# Reading an Interface One Swap at a Time: A Minibinder for a YbjN Domain Protein

## The starting design

The target is a YbjN domain-containing protein from Ruminococcus; the sequence shown may be one domain of it.

Target sequence: MADEINEKQAERVYETICEMFRDMDFTHTPHDEEMVVTCTVHGDDIPMDIAFYVFPKRQMVSLISLMPFKVPQDKRIDVALAVTTANYGIVDGSFDFDLGSGRIRFRMTESFRESIIGKAQFKYMLSAAASTIDLYNDKFLMMSKGYMSLDQFIDIEMNSMNDADSSDDTESSEED

The binder is a 68-residue minibinder. Its N-terminal loop leads into three helices, and a short loop forms the C-terminal tail.

Starting binder sequence: SFSKLFGLTEEEKEELKEEIKEAVKEYYGIDDDDLFISDRELSFYMIFLKMGGEDIPEFVRFFKQYLL

Predicted starting complex, target first:
Amino acid sequence: MADEINEKQAERVYETICEMFRDMDFTHTPHDEEMVVTCTVHGDDIPMDIAFYVFPKRQMVSLISLMPFKVPQDKRIDVALAVTTANYGIVDGSFDFDLGSGRIRFRMTESFRESIIGKAQFKYMLSAAASTIDLYNDKFLMMSKGYMSLDQFIDIEMNSMNDADSSDDTESSEED
Amino acid sequence: SFSKLFGLTEEEKEELKEEIKEAVKEYYGIDDDDLFISDRELSFYMIFLKMGGEDIPEFVRFFKQYLL
Repeated sequence: MADEINEKQAERVYETICEMFRDMDFTHTPHDEEMVVTCTVHGDDIPMDIAFYVFPKRQMVSLISLMPFKVPQDKRIDVALAVTTANYGIVDGSFDFDLGSGRIRFRMTESFRESIIGKAQFKYMLSAAASTIDLYNDKFLMMSKGYMSLDQFIDIEMNSMNDADSSDDTESSEED
Repeated sequence: SFSKLFGLTEEEKEELKEEIKEAVKEYYGIDDDDLFISDRELSFYMIFLKMGGEDIPEFVRFFKQYLL
């Protein structure tokens, strides 16, 4: 009935994700019974372990990646603020931060309820996630180790926002 | 290890499901009889460990929305 229809739709989504990976000739690990697909994207510094989770009951698919480090207790407030700052500029997906463990994850979630999602959408999700995680993961790690302050993180982020406008630091000196 | 988790006996699977169930109840303060941990949630835990996750308490916080 509804459960059978939902399961068939979720299976279609799962098969589409696997087809995307095969079309890219990209190494991945399918988990057919669980409808989970995992892969590792190699960046320059920190490998990014990425999983697509298909949720039949909720009719949702989530791309999830855990940062492979934990933020020590004395850095967690600053990193939480850095995560908030990063998220403001991210078009799709977000970083989540668990204060209790110090774990950062990246998450993109999409409903497939009463809709069709094609291979191109999952390829976009993978590319956007890998690009976004790679942009921030070293900075979060440096903050965790005490090599980068919150103020330094924010300064870097504000400069990247200003590069498209050719503005310089004279805006920051525009005081009343 | 991950290889040991993939080769679990049925008794070991039920033991882990009970550990996950107890952790969910403890962390969220949930009544005992409403929570069910399936083979699918257990497999999510195994994959969470492969992705670099640490233990059951971390998993329970990570997958809050799915488990509840």

All structures and binding outcomes here are computed; none has been measured. For this starting design, the model does not settle on one way of docking, so its contacts can't be listed. It is the first incumbent. Each variant below is compared with the incumbent of the moment and replaces it only if it is predicted to bind better.

## The two ends of the chain

In terms of binding, is the leucine 68 to tyrosine variant an improvement or a regression over the incumbent?

Result: Neither; it is predicted to perform on par, and the incumbent stays. Residue 68 is the last in the binder's tail. With either side chain the docking remains unsettled, so the model shows no contact that the added aromatic ring could be making.

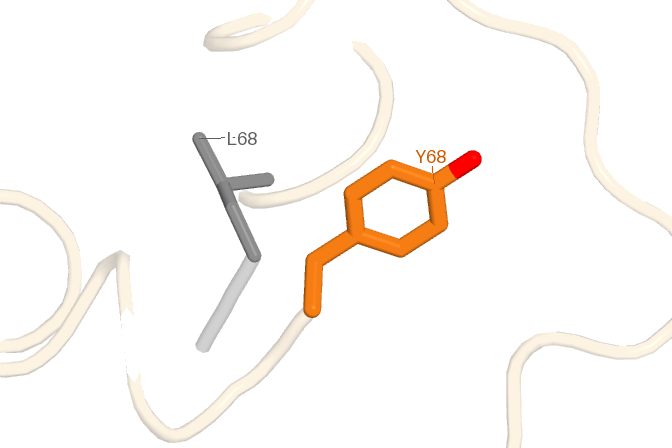
Leucine 68 to tyrosine, with the old side chain in gray and the new one in orange; no target residue (blue) is close enough to be drawn. Here and below, any dashes link polar atoms that lie close in one sampled model; a bond that most other predictions lack is treated as absent in the text.

Does phenylalanine 6 to leucine favour binding or disfavour it?

Result: It favours binding, by prediction, and becomes the new incumbent. Residue 6 lies in the N-terminal loop. The model now offers a docking worth reading, yet Leu6 itself has no lasting contact with the target. The contacts therefore don't explain the gain; an indirect effect through the binder's own shape is possible but not shown.

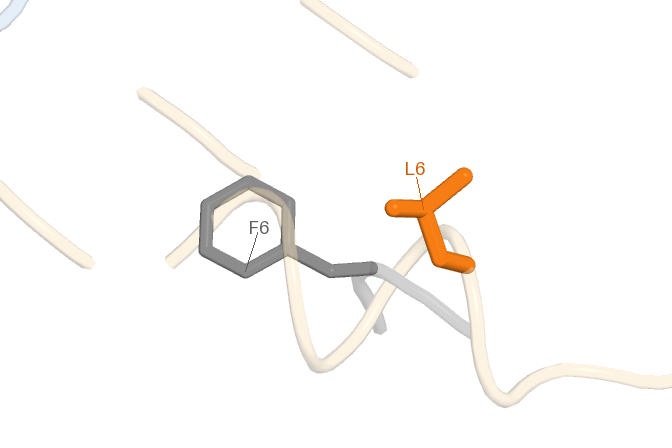
Phenylalanine 6 to leucine in the N-terminal loop; no target residue is close enough to be drawn.

## From the tail into helix 3

I'm tempted to drop phenylalanine 63 to leucine from the panel. Would that mean missing a better binder?

Result: No, it is predicted to bind about the same, and the incumbent stays. Residue 63 starts the tail, where Phe63 rests against the target's Tyr53. Leu63 does the same, and neighbouring Phe62 also reaches Tyr53. Both side chains are greasy, which probably lets one stand in for the other.

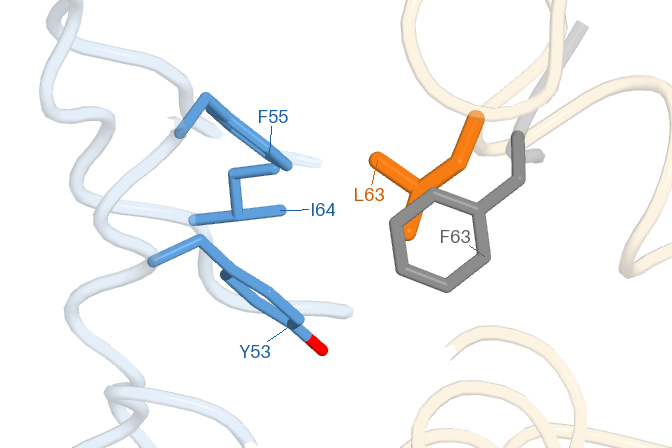
Phenylalanine 63 to leucine, near target residues Tyr53, Phe55 and Ile64.

If you tried arginine 61 to tyrosine in the binder, what outcome for binding would you anticipate?

Result: A large decline is predicted, so the incumbent stays. Arg61, on helix 3, forms a salt bridge with the target's Asp98. With Tyr61 the model no longer finds a dependable docking. A likely reason is charge: tyrosine is normally neutral and can't replace arginine's attraction to an acidic residue.

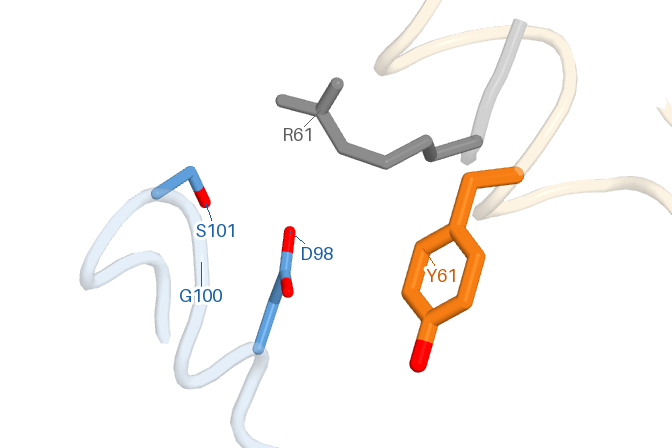
Arginine 61 to tyrosine, near target residues Asp98, Gly100 and Ser101.

## Along helix 2

Claim: the arginine 40 to tyrosine variant is a better binder than the incumbent. Agree or disagree?

Result: Disagree; it is predicted to bind far worse, and the incumbent stays. Arg40 sits near the start of helix 2. Its side chain hydrogen-bonds to the backbone of the target's Glu33 and Glu34 and lies against Glu34. The tyrosine variant has no reliable docking to compare. Losing a positive charge beside two acidic residues probably hurts.

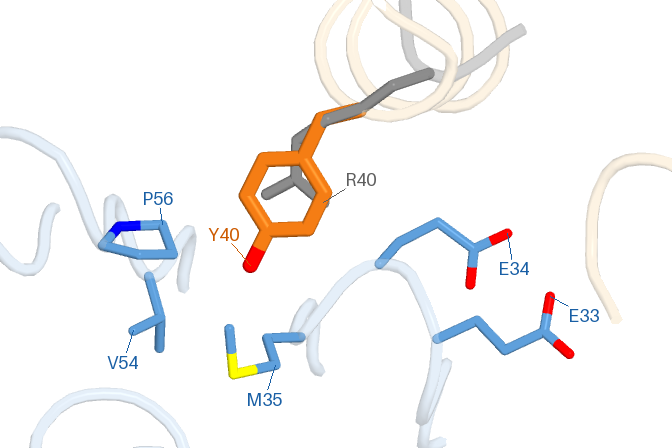
Arginine 40 to tyrosine, near target residues Glu33, Glu34, Met35, Val54 and Pro56.

Is the phenylalanine 48 to methionine variant worth pursuing for binding?

Result: No, it is predicted to bind far worse, and the incumbent stays. Phe48, further along helix 2, presses against the target's Leu66. With Met48 the docking becomes uncertain. Methionine is also hydrophobic, so greasiness alone can't account for the drop; the loss of a broad aromatic ring may matter.

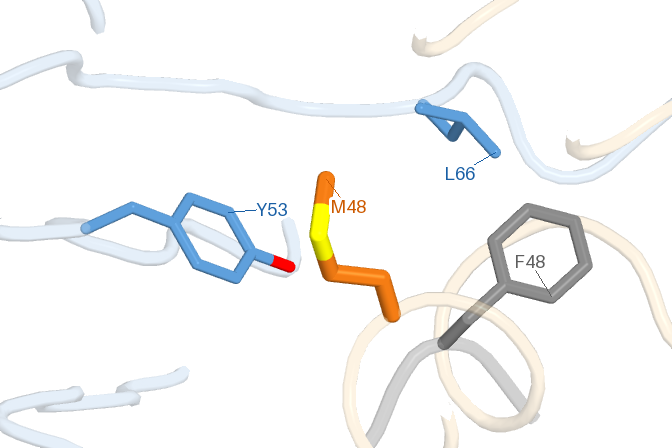
Phenylalanine 48 to methionine, near target residues Tyr53 and Leu66.

In terms of binding, is the methionine 51 to leucine variant an improvement or a regression over the incumbent?

Result: A regression, and a large one by prediction; the incumbent stays. Met51, near the end of helix 2, touches the target's Thr38, Asp49, Ile50 and Ala51. Once it is leucine, the model loses its grip on the docking. Leucine is shorter and branched, so it may not fill the same space as methionine's long, flexible chain.

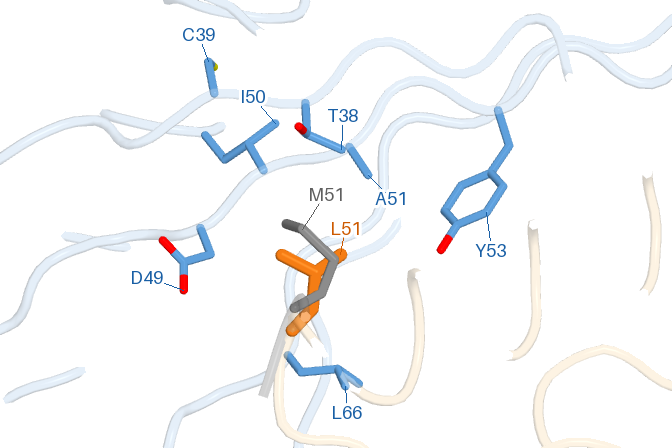
Methionine 51 to leucine, near target residues Thr38, Asp49, Ile50 and Ala51.

## Tail, helix 3 and the loop before it

Does glutamine 65 to methionine favour binding or disfavour it?

Result: Neither, it seems; the prediction is about level, and the incumbent stays. Residue 65 is in the tail, where Gln65 uses its backbone to hydrogen-bond with the target's Arg58. Met65 gives that up for glancing contact with Phe55, Arg58 and Met60, while the binder's Arg40 no longer lies against Glu34. The glutamine side chain had no listed role, which may be why replacing it costs little.

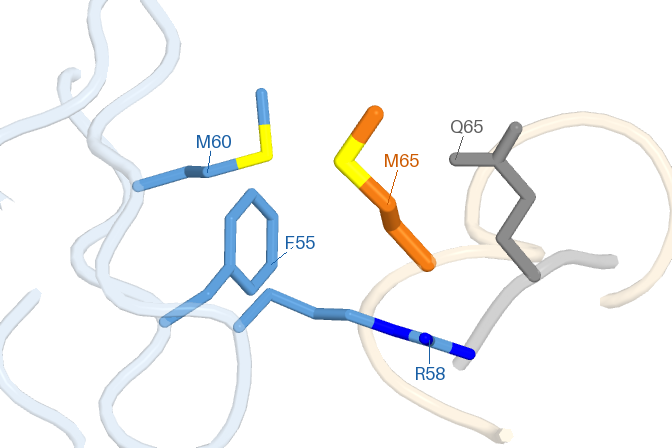
Glutamine 65 to methionine, near target residues Phe55, Arg58 and Met60.

I'm tempted to drop glutamate 58 to alanine from the panel. Would that mean missing a better binder?

Result: No, drop it; binding is predicted to decline, and the incumbent stays. Glu58, on helix 3, forms salt bridges with the target's Lys70 and Arg103. The alanine variant has no trustworthy docking. Alanine has no charge to offer two basic residues, which plausibly explains the loss.

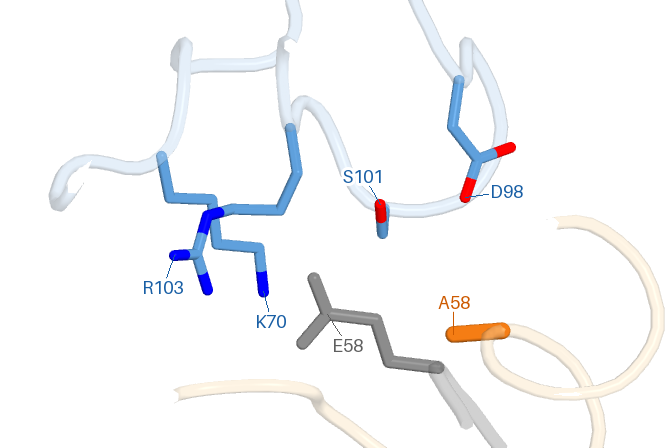
Glutamate 58 to alanine, near target residues Lys70, Asp98, Ser101 and Arg103.

If you tried glycine 53 to leucine in the binder, what outcome for binding would you anticipate?

Result: A decline, by prediction; the incumbent stays. Gly53 is in the loop between helices 2 and 3, just grazing the target's Leu66 and Arg103. The leucine variant gives no clear docking. Glycine has no side chain, so a bulky one here may crowd the surface or stiffen the loop.

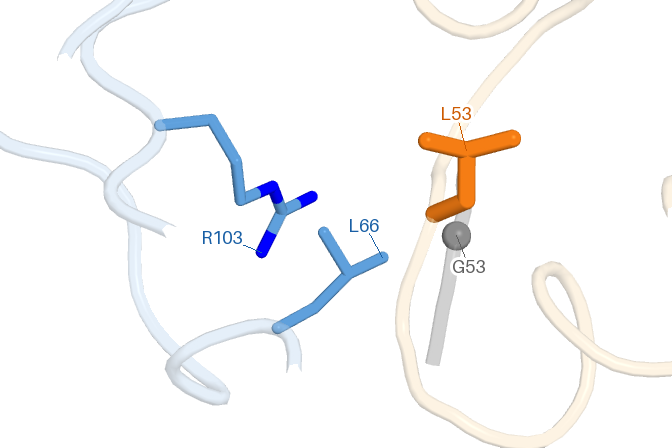
Glycine 53 to leucine, near target residues Leu66 and Arg103.

Claim: the phenylalanine 62 to tryptophan variant is a better binder than the incumbent. Agree or disagree?

Result: Disagree; it is predicted to bind worse, and the incumbent stays. On helix 3, Phe62 lies against the target's Ile64, Leu66 and Arg105, with a backbone hydrogen bond to Arg105. Trp62 keeps that bond and spreads over Leu66, Asp96, Asp98, Arg103 and Arg105, but leaves Ile64. Elsewhere, Arg40 loses its hold on Glu33 and Glu34, and Glu58 its salt bridge with Lys70. The larger ring may gain its contacts at its neighbours' expense.

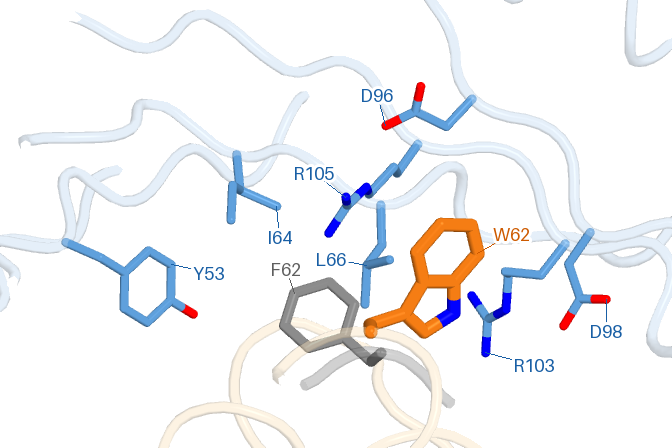
Phenylalanine 62 to tryptophan, near target residues Ile64, Leu66, Asp96, Asp98, Arg103 and Arg105.

## The middle of helix 2 and the end of helix 3

Is the phenylalanine 44 to isoleucine variant worth pursuing for binding?

Result: Yes, it is predicted to bind better and becomes the new incumbent. On helix 2, Phe44 sits against the target's Val36 and Tyr53; Ile44 keeps Tyr53 and trades Val36 for Glu34. The binder's Lys4 now contacts His31, with a hydrogen bond, and forms a salt bridge with Glu34. In exchange, Arg40 loses its contacts with Glu34, and Phe62 leaves Ile64. The smaller side chain may let the N-terminal loop come closer.

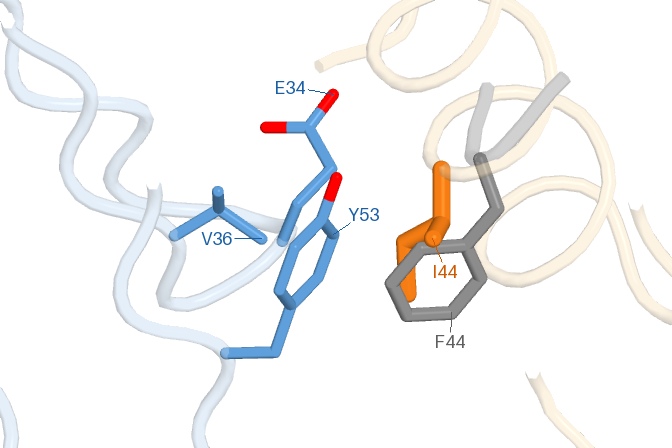
Phenylalanine 44 to isoleucine, near target residues Glu34, Val36 and Tyr53.

In terms of binding, is the phenylalanine 62 to methionine variant an improvement or a regression over the incumbent?

Result: An improvement, by prediction, and the new incumbent. Met62 still covers the target's Leu66, Arg103 and Arg105, though the backbone hydrogen bond to Arg105 goes. Arg61 no longer lies against Asp98. Meanwhile, the binder's Tyr66 settles against Tyr53 and Val54, and its side chain hydrogen-bonds to the backbone of Val54. Slim, flexible methionine may leave the tail more freedom to dock.

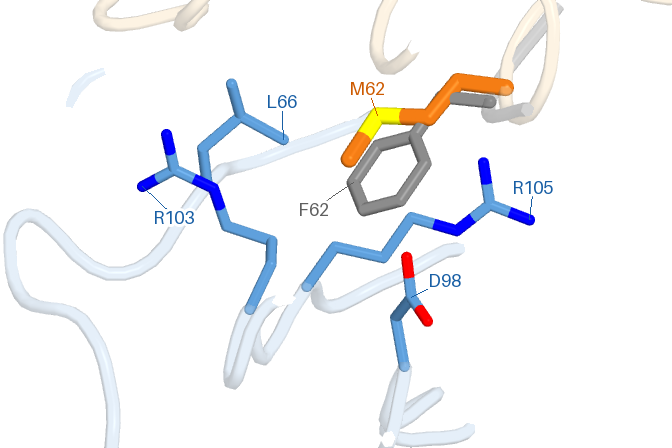
Phenylalanine 62 to methionine, near target residues Leu66, Asp98, Arg103 and Arg105.

## Helix 2 and the N-terminal loop

Does lysine 50 to methionine favour binding or disfavour it?

Result: It disfavours binding, by prediction, and the incumbent stays. Lys50, late in helix 2, has no lasting target contact, and Met50 only skims His31. Glu41 gains a salt bridge with the target's Lys57, but Phe2 leaves Glu33 and Lys4 loses His31. The loosened N-terminal loop may be the cost, though why this swap disturbs it is unclear.

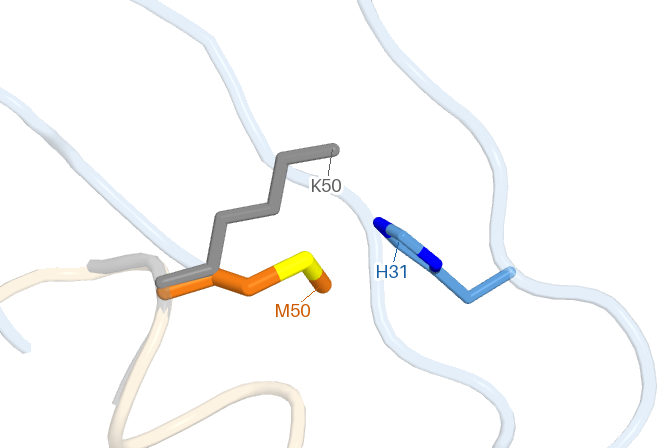
Lysine 50 to methionine, near target residue His31.

I'm tempted to drop leucine 5 to lysine from the panel. Would that mean missing a better binder?

Result: No, it is predicted to bind about the same, and the incumbent stays. Residue 5 is in the N-terminal loop and has no lasting target contact as leucine or lysine. Its neighbours rearrange: Phe2 moves from Glu33 and Glu34 to His31, Ser1 and Phe2 add backbone hydrogen bonds to Glu33 and Glu34 respectively, and Lys4 loses its hydrogen bond to His31. These gains and losses may roughly cancel.

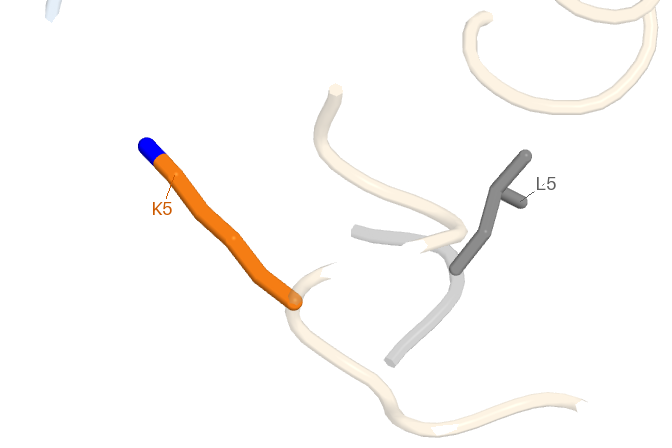
Leucine 5 to lysine, with the old binder laid onto the new pose; no target residue is close enough to be drawn.

If you tried isoleucine 44 to arginine in the binder, what outcome for binding would you anticipate?

Result: A decline, by prediction; the incumbent stays. Ile44 touches the target's Glu34 and Tyr53. Arg44 hydrogen-bonds to the backbone of Glu34 and Val54 and lies against Glu34 and Phe55, but leaves Tyr53. Met62, Gln65 and Tyr66 pick up contacts, while Phe2 loses Glu33 and Lys4 loses His31. The long, charged side chain may be a poorer fit than compact isoleucine, despite its added hydrogen bonds.

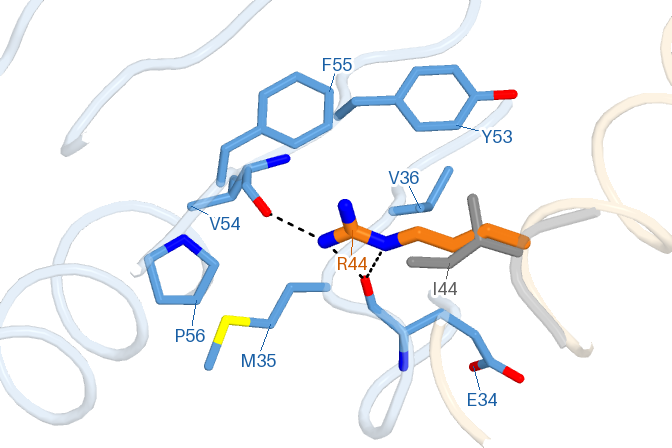
Isoleucine 44 to arginine, near target residues Glu34, Tyr53, Val54 and Phe55.

## The finished design

The overall best is the last incumbent, carrying three swaps: phenylalanine 6 to leucine, phenylalanine 44 to isoleucine and phenylalanine 62 to methionine. It is predicted to bind far better than the starting design, and the model is now confident of how it docks.

Final binder sequence: SFSKLLGLTEEEKEELKEEIKEAVKEYYGIDDDDLFISDRELSIYMIFLKMGGEDIPEFVRMFKQYLL

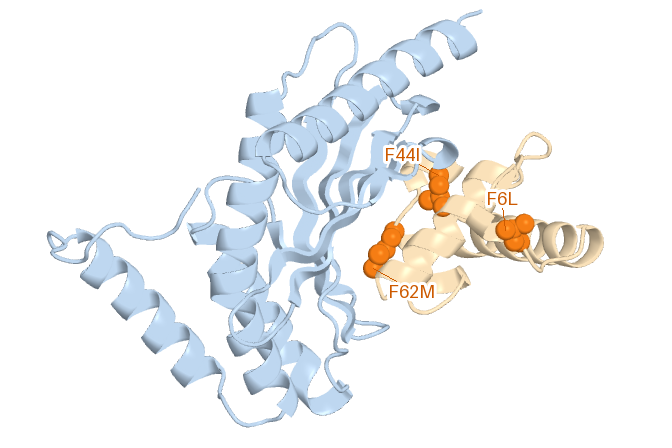
The whole final complex, with the target in pale blue, the binder in pale orange and the side chains that differ from the start as orange spheres.

## What this target wants from a binder

The predictions favor matching charges around a greasy centre. On the binder, keep arginine at 40, beside the target's acidic Glu33 and Glu34, and at 61, opposite Asp98. Keep glutamate at 58, facing the basic Arg103. Removing any of these charges is predicted to hurt, most severely at the two arginines.

Between them, shape seems to matter as much as greasiness. Phenylalanine is favored at 48 against Leu66, and methionine at 51 against Thr38, Asp49 and Ile50. At 44, compact isoleucine is predicted to beat both phenylalanine and arginine. At 62, methionine beats phenylalanine, which in an earlier background beat tryptophan; avoid bulk there. Keep glycine at 53, where leucine is disfavored.

Some positions look forgiving: 5, 63, 65 and 68 each accepted the one swap tried with little predicted change. Two call for caution. Leucine at 6 and lysine at 50 are favored, but neither makes a lasting contact, so the reason stays open.

Finally, watch the neighbours. Lys4 near His31 and Glu34, and Tyr66 near Tyr53 and Val54, gained contacts when other residues changed. Those gains accompanied better predictions, but no swap tested either residue on its own.